Antibody side chains against a yeast cytochrome b5 heme-binding domain

How does an antibody grip a surface that is partly oily, partly charged and partly loop? That is the problem posed by this cytochrome b5 heme-binding domain-containing protein from Saccharomycetales. The site mixes aromatic and charged residues on helices with an N-terminal stretch bearing both acids and bases, and burying a charge without a partner is generally costly.

The target sequence is: MFGSKDKEPTEIFKNNEKLSIKDLPIFTRSQLAQYNGTDKPELYVGIRGYIYDVTSNSNSYGPGKAYHKLVGKDVSRLLGLNKLKLLEDSDEYTWYTDDLDEKQQGIIDDWVKFFKMRYNIVGVIVDHN

The starting antibody, a pair of variable domains, is: VH: QVQLQESGPGLVAPSQSLSITCTVSGFSLTSYGMNWVRQPPGKGLEWLGMIWSAGLTFYNSALKSRLSISKDNSKSQVFLKMNSLHTDDTARYYCARLGFSSRSYWGQGTTLTVSS VL: DIVLTQSPASLSASVGETVTITCRASGNVDIFLAWYQQKQGKSPQLLVYYASKLADGVPSRFSGSGSGTQYSLKINSLQPDDFGSYYCQHHDIDQLTFGGGTKLEIK

A model of the two together, with the target as the first chain:
């Protein structure tokens, strides 16, 4: 990520910024887990409680791909800890970030900016934290 | 008034290490990430790595074991280190602020020659 | 990792001609493709970002197009100042990559 101030908004970003949380579909963690490209054809990733549709980037997120382990769950903690590719067994509480320091929180925020520019927000998660 | 300026040793011997500093002005490294790019004589551009505004680093996979990027936000400096130099590492080395915006910003580059 | 393949590797053309340089990605890069120009002895300069938007100060005779895995840079009515090297570039999660380059020479 190059920094938030120098990115010209994409059409995806503009659409994401217009969304109201009240209008977004609500997902439980078990519902989100179905969007893994196998149980359902879509690929969804959660970050800070918002769900992003990453289906267009199946080269990175599809079954068997490097980032597939991020699919189907809120991975805020994994992003803050930089556990993108080397995760063997899942860490518990992939979404929990309250114990992360300011630098790690900033890393998650940079990931949110990255996703907002590239992937549509399609829902919110109600049973995280 | 964005400016980027690389400074490095110019000439180093094989097997030694490279350290290059990019000094920036006109913007804050807390707001923008930075990239390192090199170009061997007569050849194309090769991305080496980047550092995000929050400090996360990514590297060219072919060179990853030899590269380290860090920064000092208060001094407006980004650092490239490369270990175990070969003559093939002879190139012009650039720092650049690369983004999806209407402008990119590049330093003039600094030449590294790796020779006995 | 995404690999960008440019063609042709080199191209000779006359002032006033129209040329097209292509960039093929090994996977879908959507709009996140840019084009850079590098004149001999100079640093690269951004020409096109988001596949088709012209960078500041770039003449309208340059245009970028494409989607998915296939992208093109078109230069209408070549000027003497247009000769040099051209690179496509993509950025994703943990990778920024350049194409191999196309050298545009005067015929």

None of these antibodies has been made or tested, so all structures and binding effects are predictions. Numbering runs sequentially along each chain, without a standard antibody scheme. Each variant is built on and compared with the template, the best design up to that point.

What happens to predicted binding with heavy-chain Leu56Lys and light-chain Tyr49Phe? It gets much weaker. In the template, the leucine rests against the target's Asn82 and Ile107, while the tyrosine touches and hydrogen-bonds to its Glu8. The variant has no reliable pose. A charge beside an oily residue and the loss of a hydroxyl are both plausible costs, but they cannot be separated here.

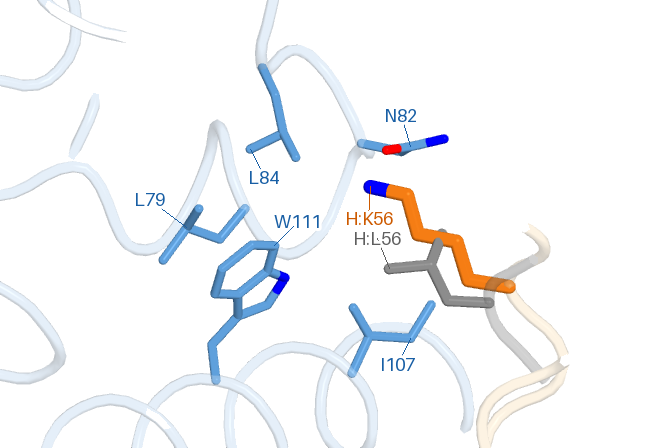
Heavy-chain Leu56Lys, overlaid on the template's pose near target Asn82 and Ile107, with the old side chain gray, the new one orange and target residues blue. In every panel, a dashed line is a polar contact in that particular model; the discussion ignores those that don't recur across predictions.

Is the heavy-chain Phe100Asp variant predicted to bind better, worse or the same? Better. The phenylalanine, in CDR-H3, contributes only a backbone hydrogen bond with the target's Glu8. Aspartate keeps that bond and adds salt bridges to the target's Lys7 and Arg118, so an acid appears to suit this positively charged spot. The variant becomes the template.

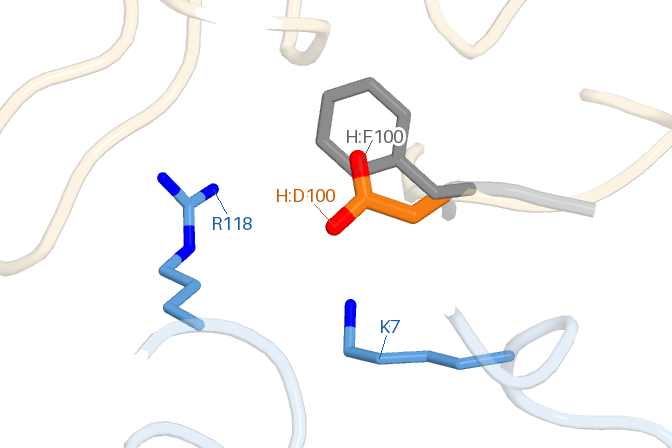
Heavy-chain Phe100Asp with target Lys7 and Arg118.

Do light-chain Gly27Leu and Asp92Arg favour or disfavour predicted binding? They strongly disfavour it. The glycine only grazes the target's Asn59, but the aspartate hydrogen-bonds to its Asn57 and Ser60 and pairs with its Arg118. No dependable pose emerges after the changes. Setting arginine against arginine is the likelier cause, though the leucine may contribute.

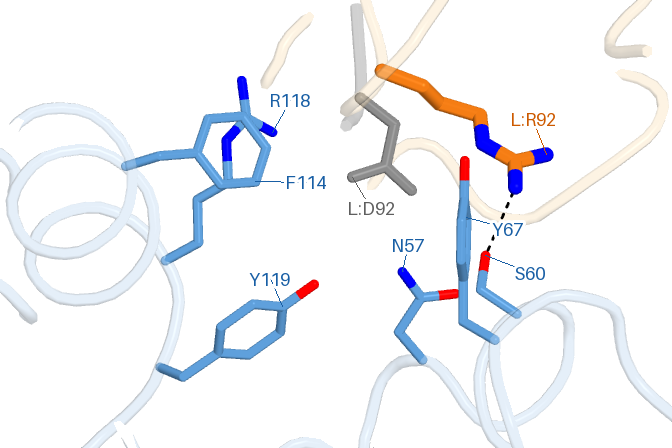
Light-chain Asp92Arg with target Asn57, Ser60 and Arg118.

Is the heavy-chain Ser104Ala variant expected to bind less well than the template? No, about as well. Neither side chain makes lasting contact with the target, so the hydroxyl seems dispensable in this pose. Heavy-chain Ser31 picks up contacts with the target's Ser4 and Lys5, to no clear benefit, and the template stays.

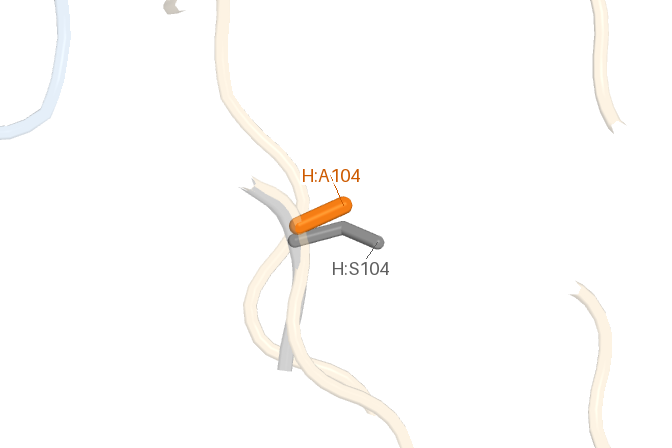
Heavy-chain Ser104Ala, with no target residue near enough to draw.

Which way do light-chain Asp92Asn and Asp94Glu shift predicted affinity? Downward. Asparagine preserves the hydrogen bonds to the target's Asn57 and Ser60 but gives up the salt bridge to its Arg118. Glutamate meets the target's Tyr67 just as aspartate does, while light-chain Phe32 loses touch with target Thr10. The missing charge is a reasonable suspect, although neither change is tried alone.

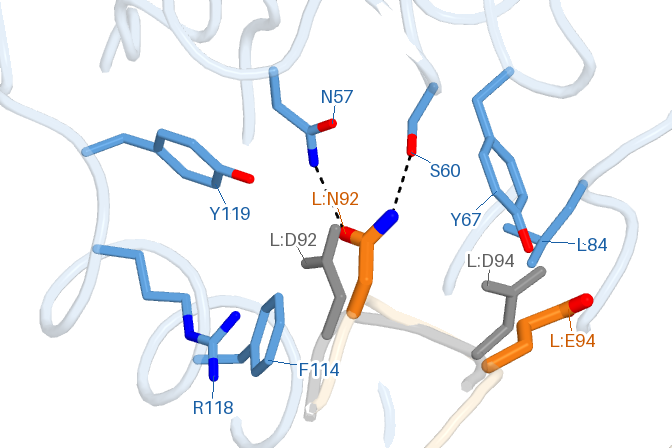
Light-chain Asp92Asn and Asp94Glu with target Asn57, Ser60, Tyr67 and Arg118.

What happens to modelled binding with heavy-chain Leu56Arg and light-chain Phe32Gln? It weakens sharply. The leucine lies against the target's Asn82, Ile107 and Trp111, and the phenylalanine against its Thr10 and Arg118. With both replaced by polar side chains, the pose is uncertain. Lost nonpolar packing probably matters, but either position could be responsible.

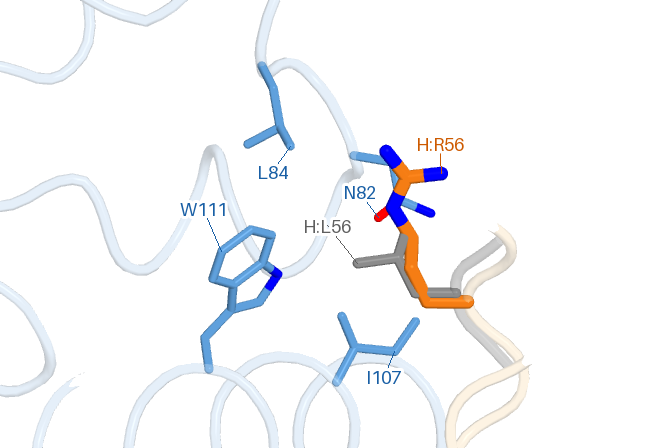
Heavy-chain Leu56Arg with target Asn82, Ile107 and Trp111.

Is the heavy-chain Ala54Tyr variant better, worse or the same in predicted binding? About the same. Both residues sit against the target's Gly106 and Ile107 from CDR-H2, but the tyrosine lacks alanine's backbone hydrogen bond to target Asp110. There seems to be room for a ring without any net reward, so alanine remains.

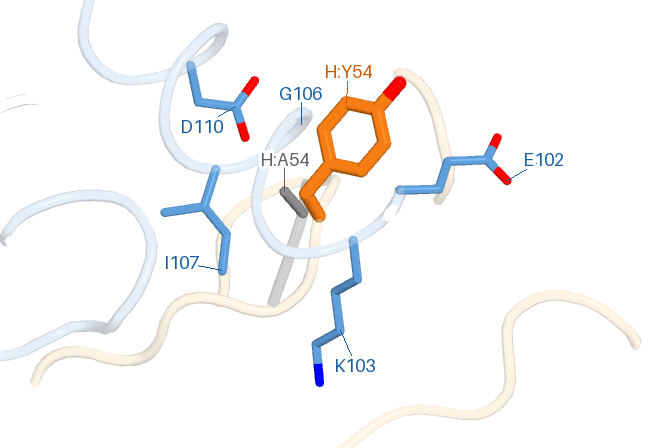
Heavy-chain Ala54Tyr with target Gly106, Ile107 and Asp110.

Does light-chain Asn28Thr favour or disfavour computed binding? Neither, it seems. The asparagine only brushes the target's Ser56 and Asn59, and threonine brushes Asn59 alone. Light-chain His91 gains a hydrogen bond to target Arg118, but exchanging small polar residues at this edge makes little overall difference. The template is unchanged.

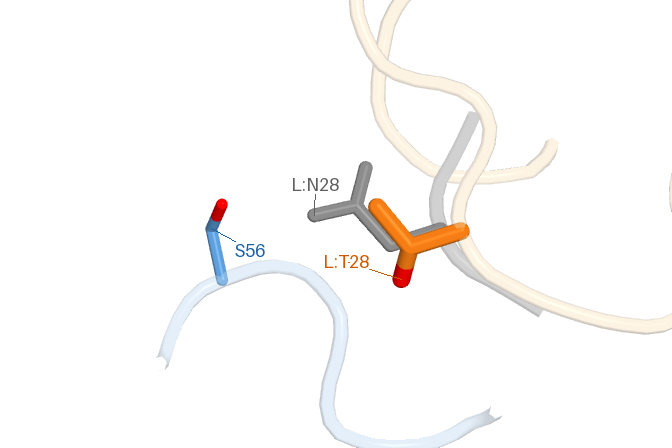
Light-chain Asn28Thr with target Ser56.

Is the light-chain Phe32Val variant predicted to bind less well than the template? Yes, far less well. The CDR-L1 ring lies against the target's Thr10 and Arg118, and with valine no convincing pose is found. This isolated change suggests that being nonpolar is not enough: a short, branched side chain probably cannot replace a flat face that reaches both residues.

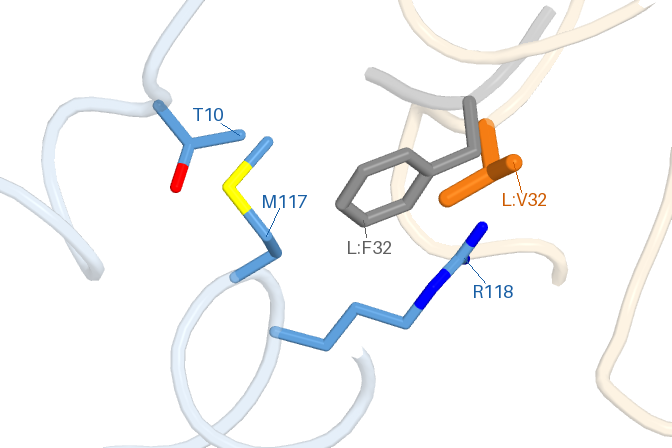
Light-chain Phe32Val with target Thr10, Met117 and Arg118.

In which direction do light-chain Ile31Leu and Phe32Tyr move expected affinity? Downward. Leucine loses isoleucine's faint contact with the target's Thr10. Tyrosine still lies against target Arg118 and hydrogen-bonds to its backbone, but leaves Thr10. Light-chain Tyr50 also loses its hold on the target's Glu8 and Thr10. The new bonding apparently fails to repay the loosened grip on this loop, whichever change causes it.

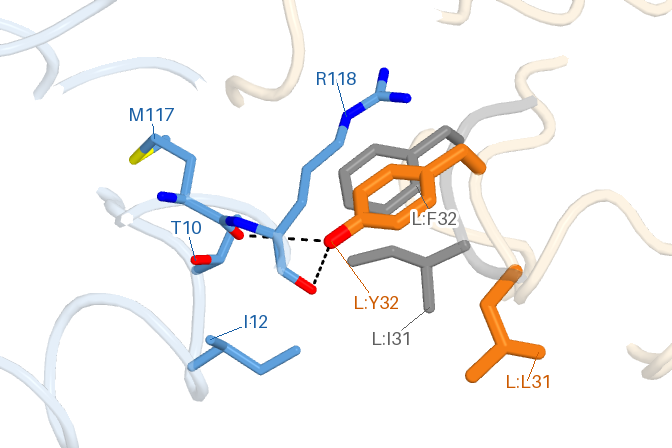
Light-chain Phe32Tyr and Ile31Leu with target Thr10 and Arg118.

What happens to predicted binding with light-chain Ile93Pro and Asp94Leu? It gets much weaker. Isoleucine nestles among the target's Tyr61, Tyr67, Trp111 and Phe114, whereas proline reaches only Trp111 and Phe114. Leucine touches target Tyr67 and Trp111 but cannot make aspartate's hydrogen bond to Tyr67. Light-chain Asp92 also loses its bond to target Asn57, so the pair may disturb CDR-L3 more widely.

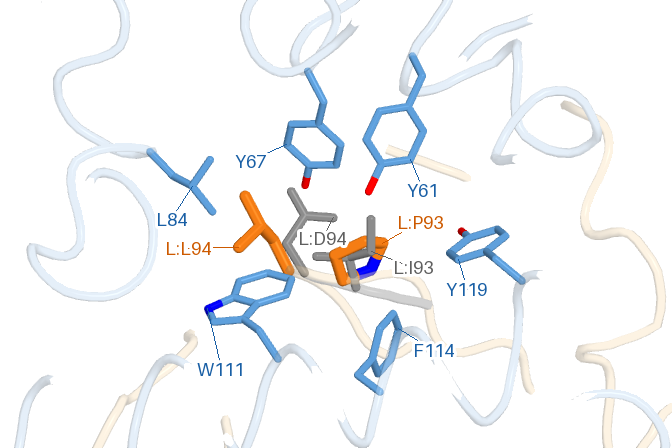
Light-chain Ile93Pro and Asp94Leu with target Tyr61, Tyr67, Trp111 and Phe114.

Is the light-chain Ile93Phe variant modelled as a better, worse or equal binder? Better. Phenylalanine keeps isoleucine's contacts with the target's Tyr67, Trp111 and Phe114, though not Tyr61. Heavy-chain Met50, Trp52 and Asp100 gain packing against target Met1, Phe2 and Lys7, respectively. A broad ring plausibly fits this aromatic cluster more snugly, and the variant becomes the template.

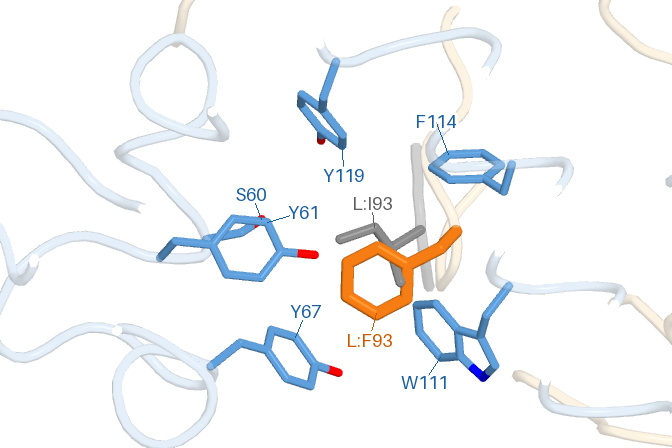
Light-chain Ile93Phe with target Tyr61, Tyr67, Trp111 and Phe114.

Do light-chain Phe32Ile and Leu96Tyr favour or disfavour predicted binding? They disfavour it heavily. Isoleucine keeps the ring's contact with the target's Arg118 but misses Thr10, and tyrosine loses leucine's contact with target Met1. Heavy-chain Asp100 also gives up its packing on target Lys7 and its backbone bond with Glu8. This fits a need for phenylalanine at light-chain position 32, though the tyrosine may share the blame.

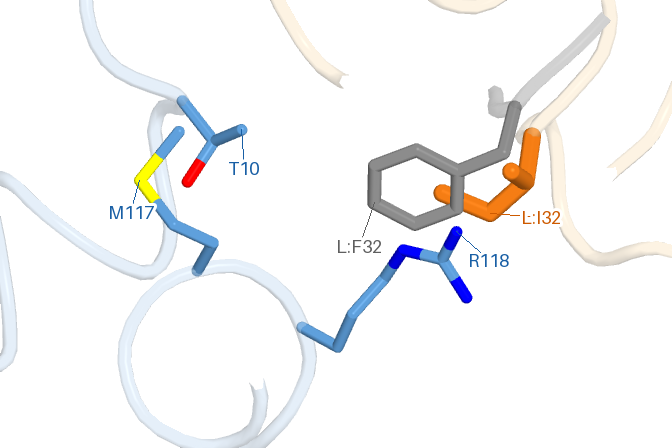
Light-chain Phe32Ile with target Thr10, Met117 and Arg118.

Is the variant with heavy-chain Phe58Leu and light-chain His91Trp expected to bind less well? Yes, much less well. The leucine just reaches the target's Leu84, where phenylalanine has no stable contact. Tryptophan keeps histidine's backbone bond to target Arg118, but loses the side-chain bond to it and trades target Met1 for Phe114. Light-chain Phe93 meanwhile loses Phe114, hinting that the bulky newcomer displaces it, although the leucine's part is unresolved.

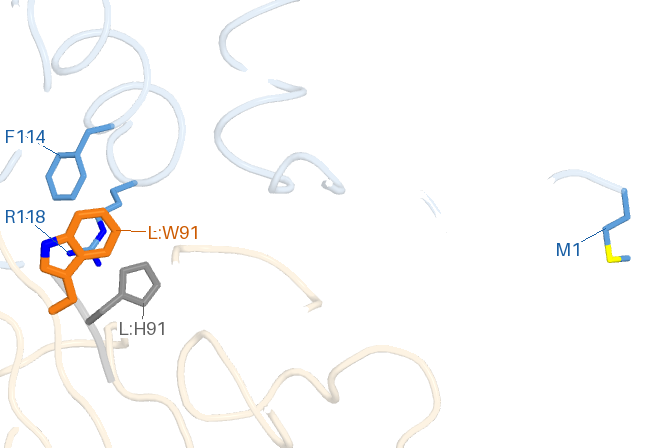
Light-chain His91Trp with target Met1, Phe114 and Arg118.

Which way does light-chain Gly27Arg shift computed affinity? Downward. Arginine rests against the target's Asn59, which glycine hardly reaches. However, light-chain Asn28 loses the hydrogen bond it makes in this template to the backbone of target Ser56, and heavy-chain Asp100 loses packing against target Lys7. Glycine may allow a loop shape that larger side chains disturb, which would also fit the earlier leucine variant.

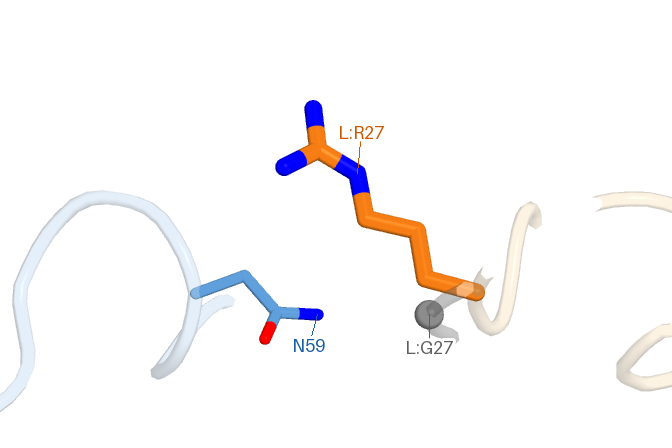
Light-chain Gly27Arg with target Asn59.

What happens to predicted binding with heavy-chain Arg103Leu and light-chain His91Val? It improves, and both changes enter the template. Neither residue at heavy-chain position 103 holds a contact with the target. Valine keeps the backbone bond to target Arg118 while shedding histidine's side-chain bond to it and the contact with target Met1. The pose shifts: heavy-chain Ser31 and Tyr32 engage target Lys7, and heavy-chain Trp52 moves from target Phe2 and Trp111 to Phe114. The local contacts do not explain the gain, which may come from this reseating and cannot be credited to either change alone.

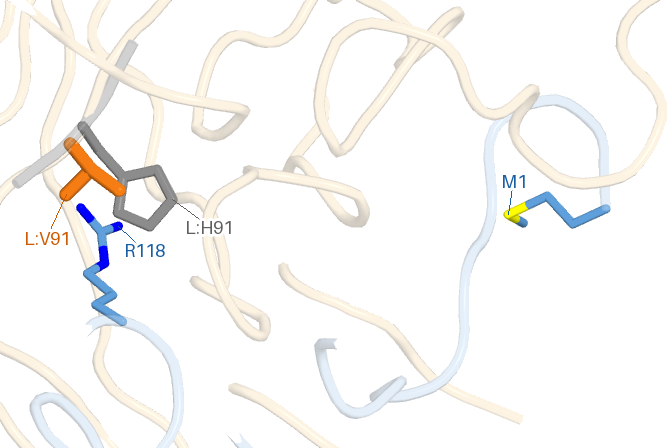
Light-chain His91Val with target Met1 and Arg118.

Is the light-chain Phe93Ile variant predicted to bind better, worse or the same? Much worse. In the shifted pose, phenylalanine lies against the target's Asp110, Trp111 and Phe114, and isoleucine no longer reaches Asp110. Heavy-chain Ser31 and Ser53 also lose backbone hydrogen bonds to target Lys7 and Asp110, respectively, and new contacts elsewhere do not compensate. The ring thus outperforms isoleucine in both templates.

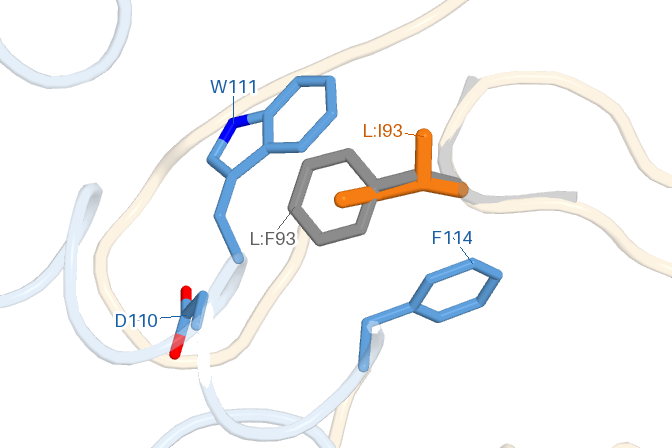
Light-chain Phe93Ile with target Asp110, Trp111 and Phe114.

The best design overall carries heavy-chain Phe100Asp and Arg103Leu with light-chain His91Val and Ile93Phe. It is predicted to bind far better than the starting antibody, with a confidently modelled interface.

Its sequence is: VH: QVQLQESGPGLVAPSQSLSITCTVSGFSLTSYGMNWVRQPPGKGLEWLGMIWSAGLTFYNSALKSRLSISKDNSKSQVFLKMNSLHTDDTARYYCARLGDSSLSYWGQGTTLTVSS VL: DIVLTQSPASLSASVGETVTITCRASGNVDIFLAWYQQKQGKSPQLLVYYASKLADGVPSRFSGSGSGTQYSLKINSLQPDDFGSYYCQHVDFDQLTFGGGTKLEIK

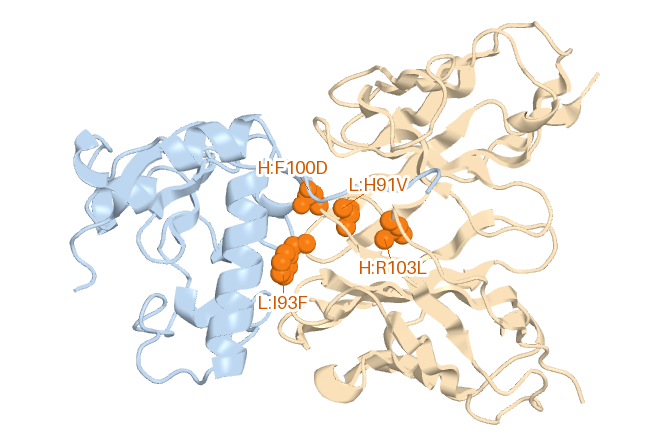
The final complex, with the target pale blue, the antibody pale orange and side chains that differ from the start as orange spheres.

So what does this target want from a binder? The predictions favour phenylalanine at light-chain position 93, against the target's Trp111 and Phe114, and at light-chain position 32, across its Thr10 and Arg118. These preferences are supported by single changes, as is aspartate at heavy-chain position 100. That aspartate first forms salt bridges, but in the final pose it packs against target Lys7 and Met117 and hydrogen-bonds to the backbone of Glu8.

On the less direct evidence of paired changes, the predictions favour light-chain Asp92 for bonding to target Asn57 and Ser60, a hydrogen-bonding residue such as light-chain Asp94 beside target Tyr67, and nonpolar heavy-chain Leu56 against target Ile107. Compact light-chain Val91 is favoured together with heavy-chain Leu103. In the final model, light-chain Tyr49, Tyr50 and Lys53 hold the target's Glu8, while the target's N-terminus lies along the light-chain framework and CDR-L2.

The predictions argue against aliphatic replacements for either light-chain phenylalanine and against arginine in place of light-chain Gly27. More tentatively, they disfavour a positive charge at heavy-chain position 56 or light-chain position 92, and a bulky ring at light-chain position 91.